Side-chain substitutions in a minibinder against FliJ

The starting design was a 68-residue minibinder with two helices, modelled against the helical flagellar protein FliJ of Lawsonia intracellularis. The structures and binding effects described here were computational predictions, with no experimental measurements behind them.

Target: MAAFRFSLQQVLDYREQLSEQARVELAKVTAAVISEERKVKELQEAIHTQETNLRALDLNNIGERWLLENFIKGLQEDLRISLAQLQTLQNALKEAQGKVAQLAKEHKVLEKLKSKQAERHAKSERQKEQQNYDETASIRFNSKTF

Starting design: MMRYYRKRVDELPEVSEELLRAFRDFARADEEVQRQRRRGDLSIEAIREANKAFEAFLRAYRRAKRKQ

In silico complex, binder last:
């Protein structure tokens, strides 16, 4: 009985390597998204705090209003930059998720093909075995002497 | 953030050692934020430290203004 050998095993192995690399990349991008989301949240909270302080100030506190207004401007610029980075990372996350999904589909197709080839091989080997038994029995029957 | 303060220095209250110290601490924390941003590795800890230093500076400013 000859051992089964899948003709596309090298392709299957390579695809599994690609799938693992895609899953690692997905994890890296996911962590980057979470980290940037935390920075965005921290900046938004700081802005909210200082805007609340600014609204509570007496209008005659010109110097203190100037200090708060300029600090808020700085926070707003930092937030703008962080929001742009977050959008970039969210797009990268979508791409990483898509790549993992596509490679999983391609792997499943190859596993199906491997299963079909293994089934055909097993069927062929059973048919060869049956023929050998029939020929052997026929030879022994016909070789009887008398 | 320090990039916005140069135009209005004449609106600061009379300088005290406390106010000057608090201003320097805020400037140092802000410089670290800007350095990390230029490198592309801005951390949440740097953001928090600059916010904390600004709050301390604002408190010192209020104390100095009440003494005028």

The binder's second helix ran along the target from K39 and E42 to E64, L67 and F71. Its first helix reached target F71, D78 and I81, while its N-terminal loop lay against target W66, N70 and neighbouring residues. Each trial altered the running best, initially this design, and was compared with it.

Trial 1 made R8→K/N51→V. R8, in the N-terminal loop, had rested on target W66, and N51, in the second helix, had only grazed target A46, F71 and L75. For this binder, the pair was predicted to help binding greatly, and it became the running best. K8 touched target W66 and L67, V51 packed against target F71, and binder K65 gained a salt bridge to target E64. Valine plausibly suited the nonpolar patch better than a polar amide, although neither substitution was tested alone.

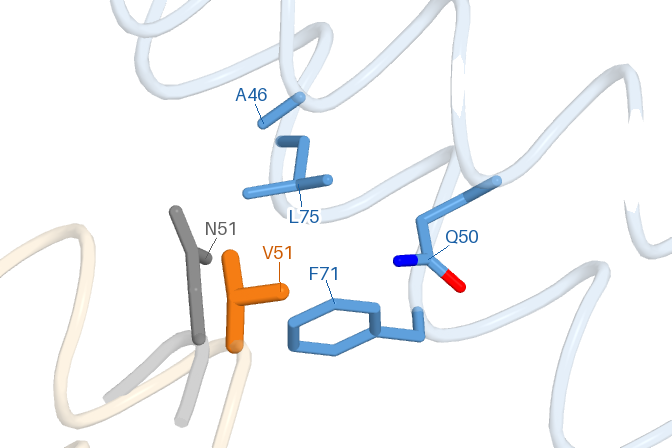
N51→V beside target A46, Q50, F71 and L75, with the old side chain gray, the new one orange and target residues blue. Dashes in these pictures mark polar contacts in a single prediction; the text follows the consensus of the predictions, so the two can differ.

Trial 2 made F54→I/E55→L in the second helix. F54 had lain against target L67, L68 and F71, and E55 had hydrogen-bonded to target Q50. In the model, the pair rendered the binder no more or less sticky, and it was not kept. I54 retained target L67 and F71, while L55 lost the hydrogen bond. The first helix gained contacts as the N-terminal loop shed some, which may have evened things out.

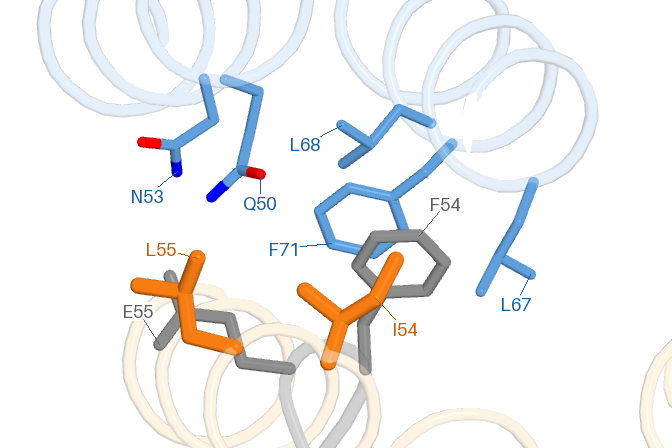
F54→I/E55→L with target Q50, N53, L67, L68 and F71.

Trial 3 made Y61→W late in the second helix, where tyrosine had covered target G63, E64 and L67. Engineered into the running best, the substitution was predicted to preserve binding, and it was set aside. W61 still covered target G63 and L67, though its contact with target E64 and the salt bridge from binder K65 were gone. The larger ring apparently offered no net gain.

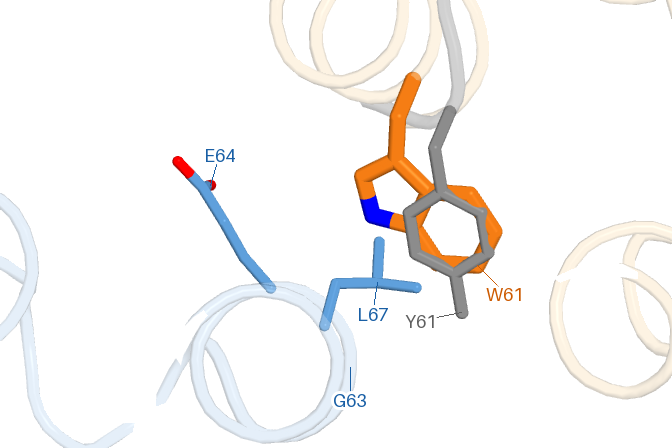
Y61→W with target G63, E64 and L67.

Trial 4 made I44→N at the start of the second helix, where isoleucine had leaned on target R38 and E42. One would have expected this variant to bind more weakly than the running best, and it was dropped. N44 hydrogen-bonded to the backbone of target R38 and to target E42, and touched target K39. Those bonds probably did not repay the cost of taking an amide out of water. Charged target side chains have nonpolar stems that a branched hydrocarbon can cover.

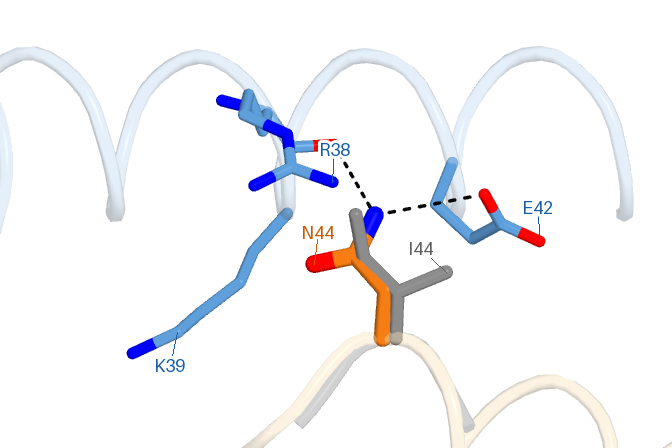
I44→N with target R38, K39 and E42.

Trial 5 made R37→L near the end of the first helix. The arginine had formed a salt bridge with target D78, touched target I81 and hydrogen-bonded to target S82. For this binder, leucine was predicted to help binding, and it was carried forward. L37 packed against target D78 and I81 without either polar link. Compact nonpolar contact was apparently worth more here than bonds from a flexible arginine competing with water.

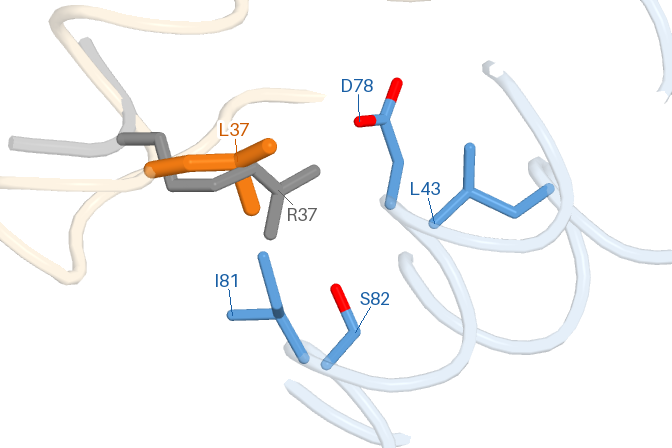
R37→L with target L43, D78, I81 and S82.

Trial 6 made F26→M/R48→S/K65→F. F26, in the first helix, had touched target F71. In the second helix, R48 had packed and formed a salt bridge with target E42, while K65 now only brushed target N61 and E64. Together, the substitutions rendered the modelled binder much less sticky and were discarded. None of the new side chains held a steady target contact. Losing the aromatic contact, the salt bridge or both was the likely cause.

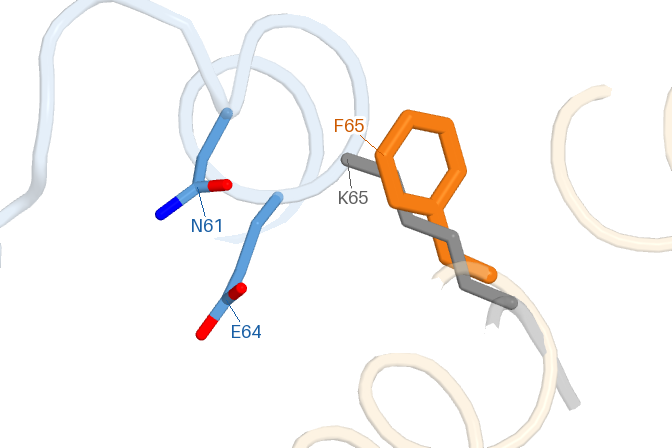
K65→F with target N61 and E64.

Trial 7 made L37→A/L42→E/R48→S. L37 had rested on target D78 and I81, L42 in the loop between the helices had made a backbone hydrogen bond to target K39, and R48 had paired with target E42. Engineered into the running best, these substitutions loosened predicted binding sharply and were rejected. A37 and S48 made no lasting contact. Binder E42 formed a salt bridge with target K39 but sat near the like charge of target D78. Both the shortened side chains and the repulsion could have contributed.

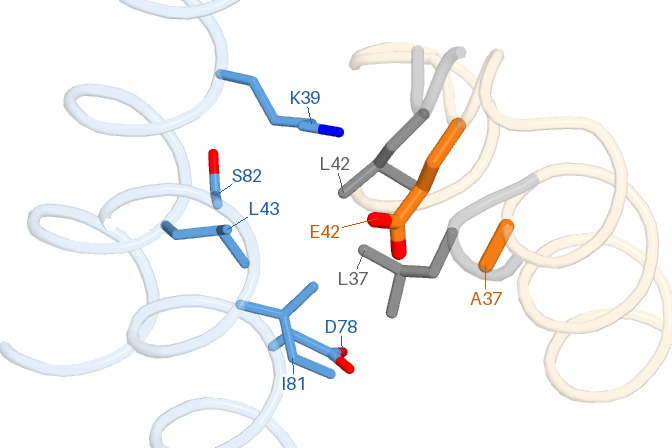
L42→E and L37→A with target K39, L43, D78, I81 and S82.

Trial 8 made I44→V, where isoleucine in the running best touched target R38, K39 and E42. One would have expected the variant to bind about as tightly, and isoleucine stayed. V44 kept target R38 and E42 but no longer reached K39. Set beside the asparagine result, this suggested that nonpolar character mattered more than exact length.

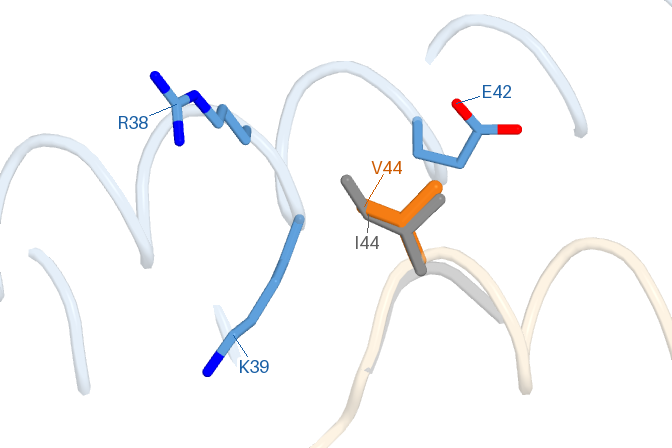
I44→V with target R38, K39 and E42.

Trial 9 made G40→T/L42→W/Y61→H. In the connecting loop, G40 had scarcely reached target Q85 and the L42 backbone had bonded to target K39, while Y61 had covered target G63, E64 and L67. For this binder, the set was computed to be binding-neutral and was not adopted. The pose shifted, with T40 touching target A32, W42 lying on target R38 and K39, and both hydrogen-bonding to target S35. H61 kept target G63 and L67. Binder I44 lost target R38 and K39, so the loop's gains may merely have replaced existing contacts.

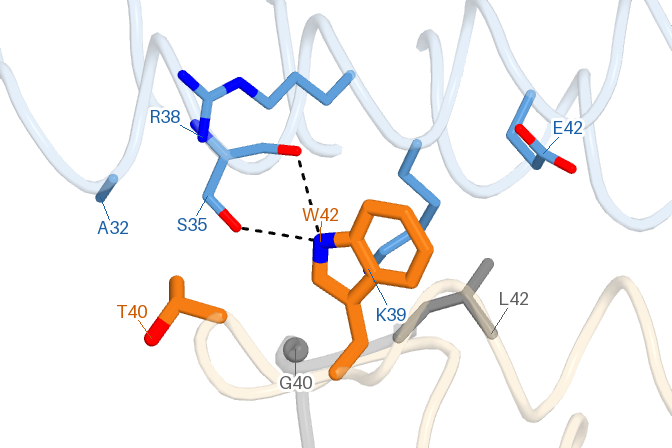
L42→W and G40→T with target A32, S35, R38, K39 and E42, the old binder laid onto the new pose.

Trial 10 made F26→Y/I47→L. F26 had touched target F71, and I47, in the second helix, had sat against target E42 and L43. The pair rendered the binder less sticky in the prediction and was dropped. Both new residues kept the same partners, and only the contact between binder Y5 and target N70 disappeared. The contacts did not explain the decline well.

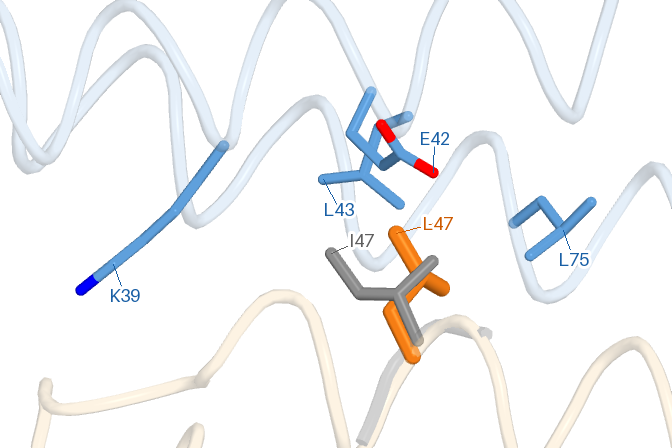
I47→L with target K39, E42, L43 and L75.

Trial 11 made A50→E in the second helix, where alanine had hardly reached target F71. Engineered into the running best, glutamate was predicted to preserve binding, and it was not retained. E50 packed against target F71 but brought its negative charge close to target D78. Added contact and repulsion may have cancelled.

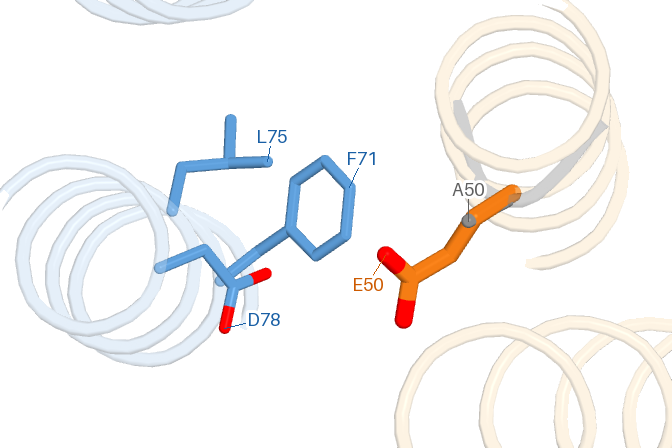
A50→E with target F71, L75 and D78.

Trial 12 made L37→Q, replacing the leucine that lay on target D78 and I81. One would have expected this variant to bind more weakly, so leucine remained. Q37 still touched target I81 and hydrogen-bonded to the backbone of target D78, and the N-terminal loop gained contacts. As with arginine, a polar side chain seemed to suit the site less well than leucine, despite its extra bonding.

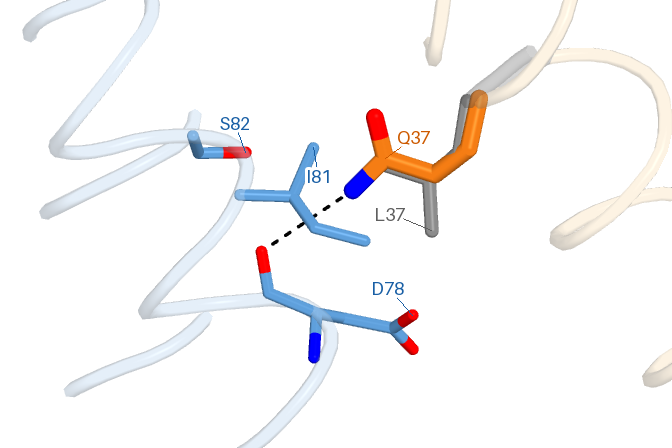
L37→Q with target D78, I81 and S82.

Trial 13 made E55→Q, where glutamate had hydrogen-bonded to target Q50. For this binder, the substitution was binding-neutral in the calculation and was left out. Q55 kept that bond, and binder K65 gained one to target N61. The negative charge at position 55 appeared dispensable.

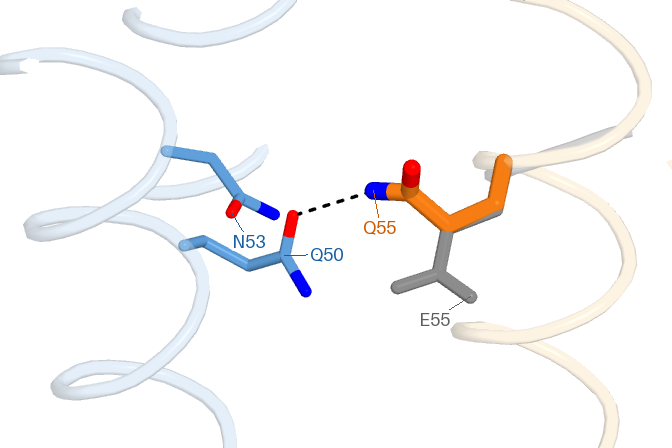
E55→Q with target Q50 and N53.

Trial 14 made D41→I/L42→F in the connecting loop. D41 had only skimmed target K39, to which the L42 backbone was hydrogen-bonded. The pair rendered the modelled binder far less sticky and was discarded. I41 remained peripheral, while F42 kept the backbone bond and added packing against target K39 and L43. These contacts did not account for the loss. Since tryptophan had been tolerated at position 42, bulk alone was an unlikely cause, and the aspartate may have supported the loop's shape.

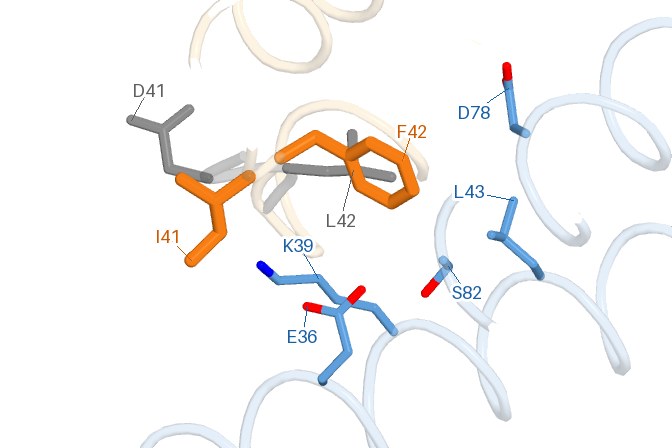
L42→F/D41→I with target E36, K39, L43, D78 and S82.

Trial 15 made R48→K/V51→T in the second helix. R48 had formed its salt bridge with target E42, and V51 had rested on target F71. Engineered into the running best, the pair loosened predicted binding greatly and was rejected. K48 touched target E42 without a salt bridge, and T51 still met target F71 but carried a hydroxyl into that nonpolar patch. Either could have been costly, however conservative both looked.

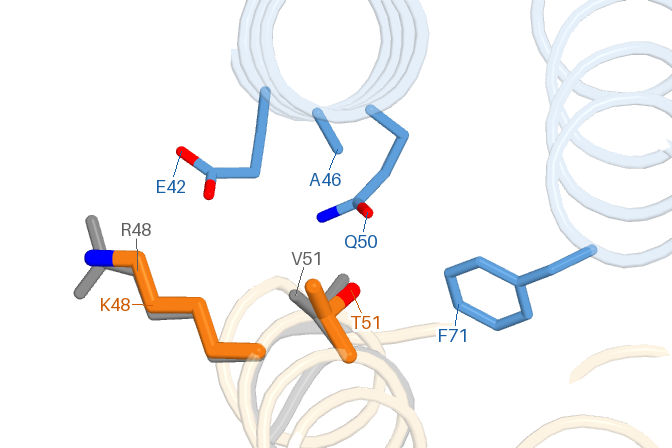
V51→T/R48→K with target E42, A46, Q50 and F71.

Trial 16 made Y5→F/G40→K/A50→K. Y5, in the N-terminal loop, had touched target W66, L67, N70 and F71 and hydrogen-bonded to the F71 backbone. G40 and A50 had only grazed target Q85 and F71, respectively. One would have expected this variant to bind more tightly, and it became the running best. F5 kept target W66, L67 and N70, K40 lay against target Q85, and K50 packed on target F71 while forming a salt bridge with target D78. Binder R3 also paired with target D78. Lysine plausibly supplied the packing seen with glutamate at position 50, now with a complementary charge, but its share was not isolated.

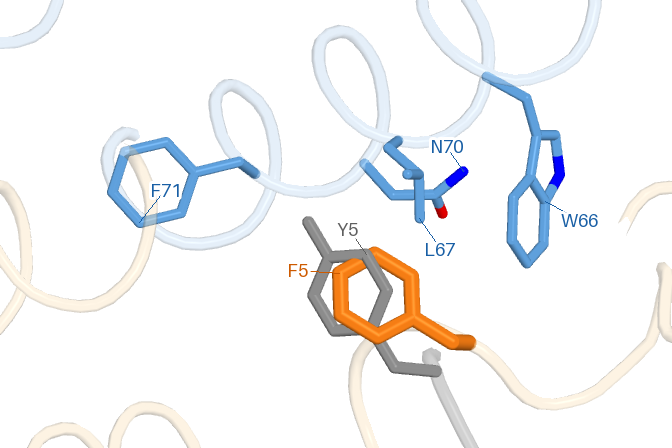
Y5→F with target W66, L67, N70 and F71.

Trial 17 made K50→Y/F54→M. K50 had spanned target F71 and D78, and F54 had covered target L67, L68 and F71. For this binder, the pair was predicted to hinder binding severely and was dropped. The variant could not be placed reliably on the target, leaving its contacts unknown. Isoleucine at position 54 and alanine at position 50 had both been workable, so crowding by tyrosine or a poor methionine fit remained conjectures.

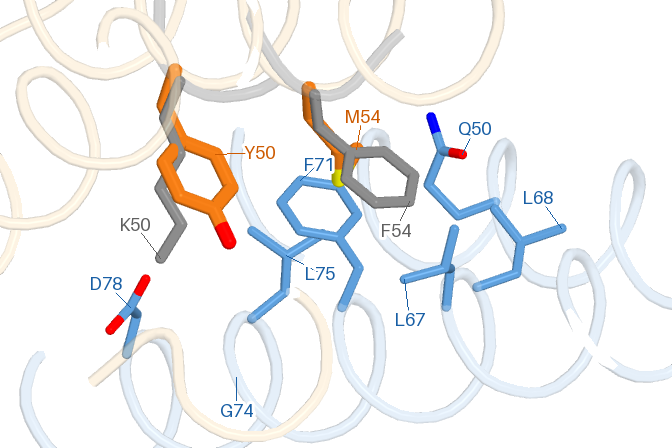
F54→M/K50→Y with target Q50, L67, L68, F71, G74, L75 and D78, the variant laid onto the earlier design's pose.

Trial 18 made Y4→D/L20→E/I44→V. Y4, in the N-terminal loop, had lain on target N70, F71 and G74, L20 in the first helix had no steady target contact, and I44 had touched target R38, K39 and E42. In the model, the set left the binder about as sticky as before and was not kept. D4 touched target W66, E20 stayed off the interface, and V44 retained only target E42. Binder F5 moved from target W66 to F71, and binder R3 lost its salt bridge while K65 gained one, suggesting compensating rearrangements.

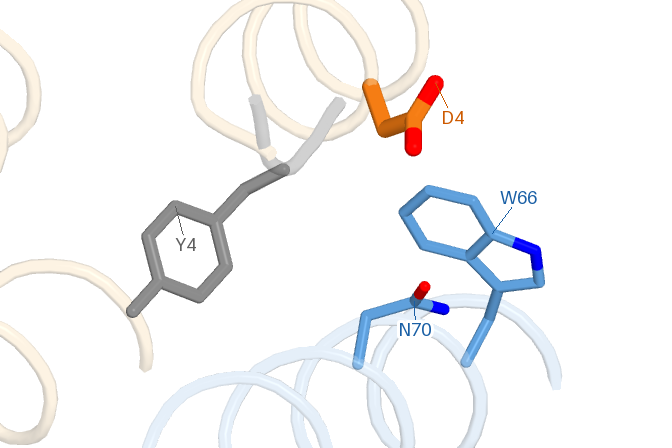
Y4→D with target W66 and N70, the old binder laid onto the new pose.

The best design overall came from trial 16 and carried Y5→F/R8→K/R37→L/G40→K/A50→K/N51→V. Its interface was modelled with confidence, and its predicted binding was far better than that of the starting design.

Final design: MMRYFRKKVDELPEVSEELLRAFRDFARADEEVQRQLRRKDLSIEAIREKVKAFEAFLRAYRRAKRKQ

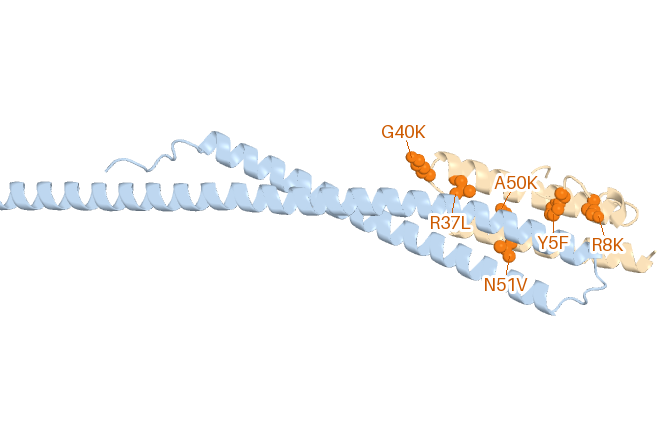
The final complex, with the target pale blue, the binder pale orange and side chains that differ from the start shown as orange spheres.

The predictions favored nonpolar cover over target L67, L68 and F71, supplied by binder F5, F26, V51, F54, F57 and L58. The clearest single-substitution evidence favored leucine at binder position 37, against target D78 and I81, and isoleucine or valine at position 44, against target R38 and E42. Polar replacements fared worse at both sites even when they made hydrogen bonds.

The favored design also met the target's acids with positive side chains: binder R48 at E42, R62 at E64, and K50 and R3 at D78. Every variant lacking R48 fared much worse, although each carried other substitutions. Binder positions 55 and 61 were more forgiving, accepting glutamine and other aromatic rings respectively, and position 4 tolerated aspartate in combination. Beyond polar residues at 37 and 44, the predictions argued against giving up R48 and, less specifically, against the pairs F26→Y/I47→L, D41→I/L42→F, R48→K/V51→T and K50→Y/F54→M. Added negative charge near target D78 brought no predicted gain.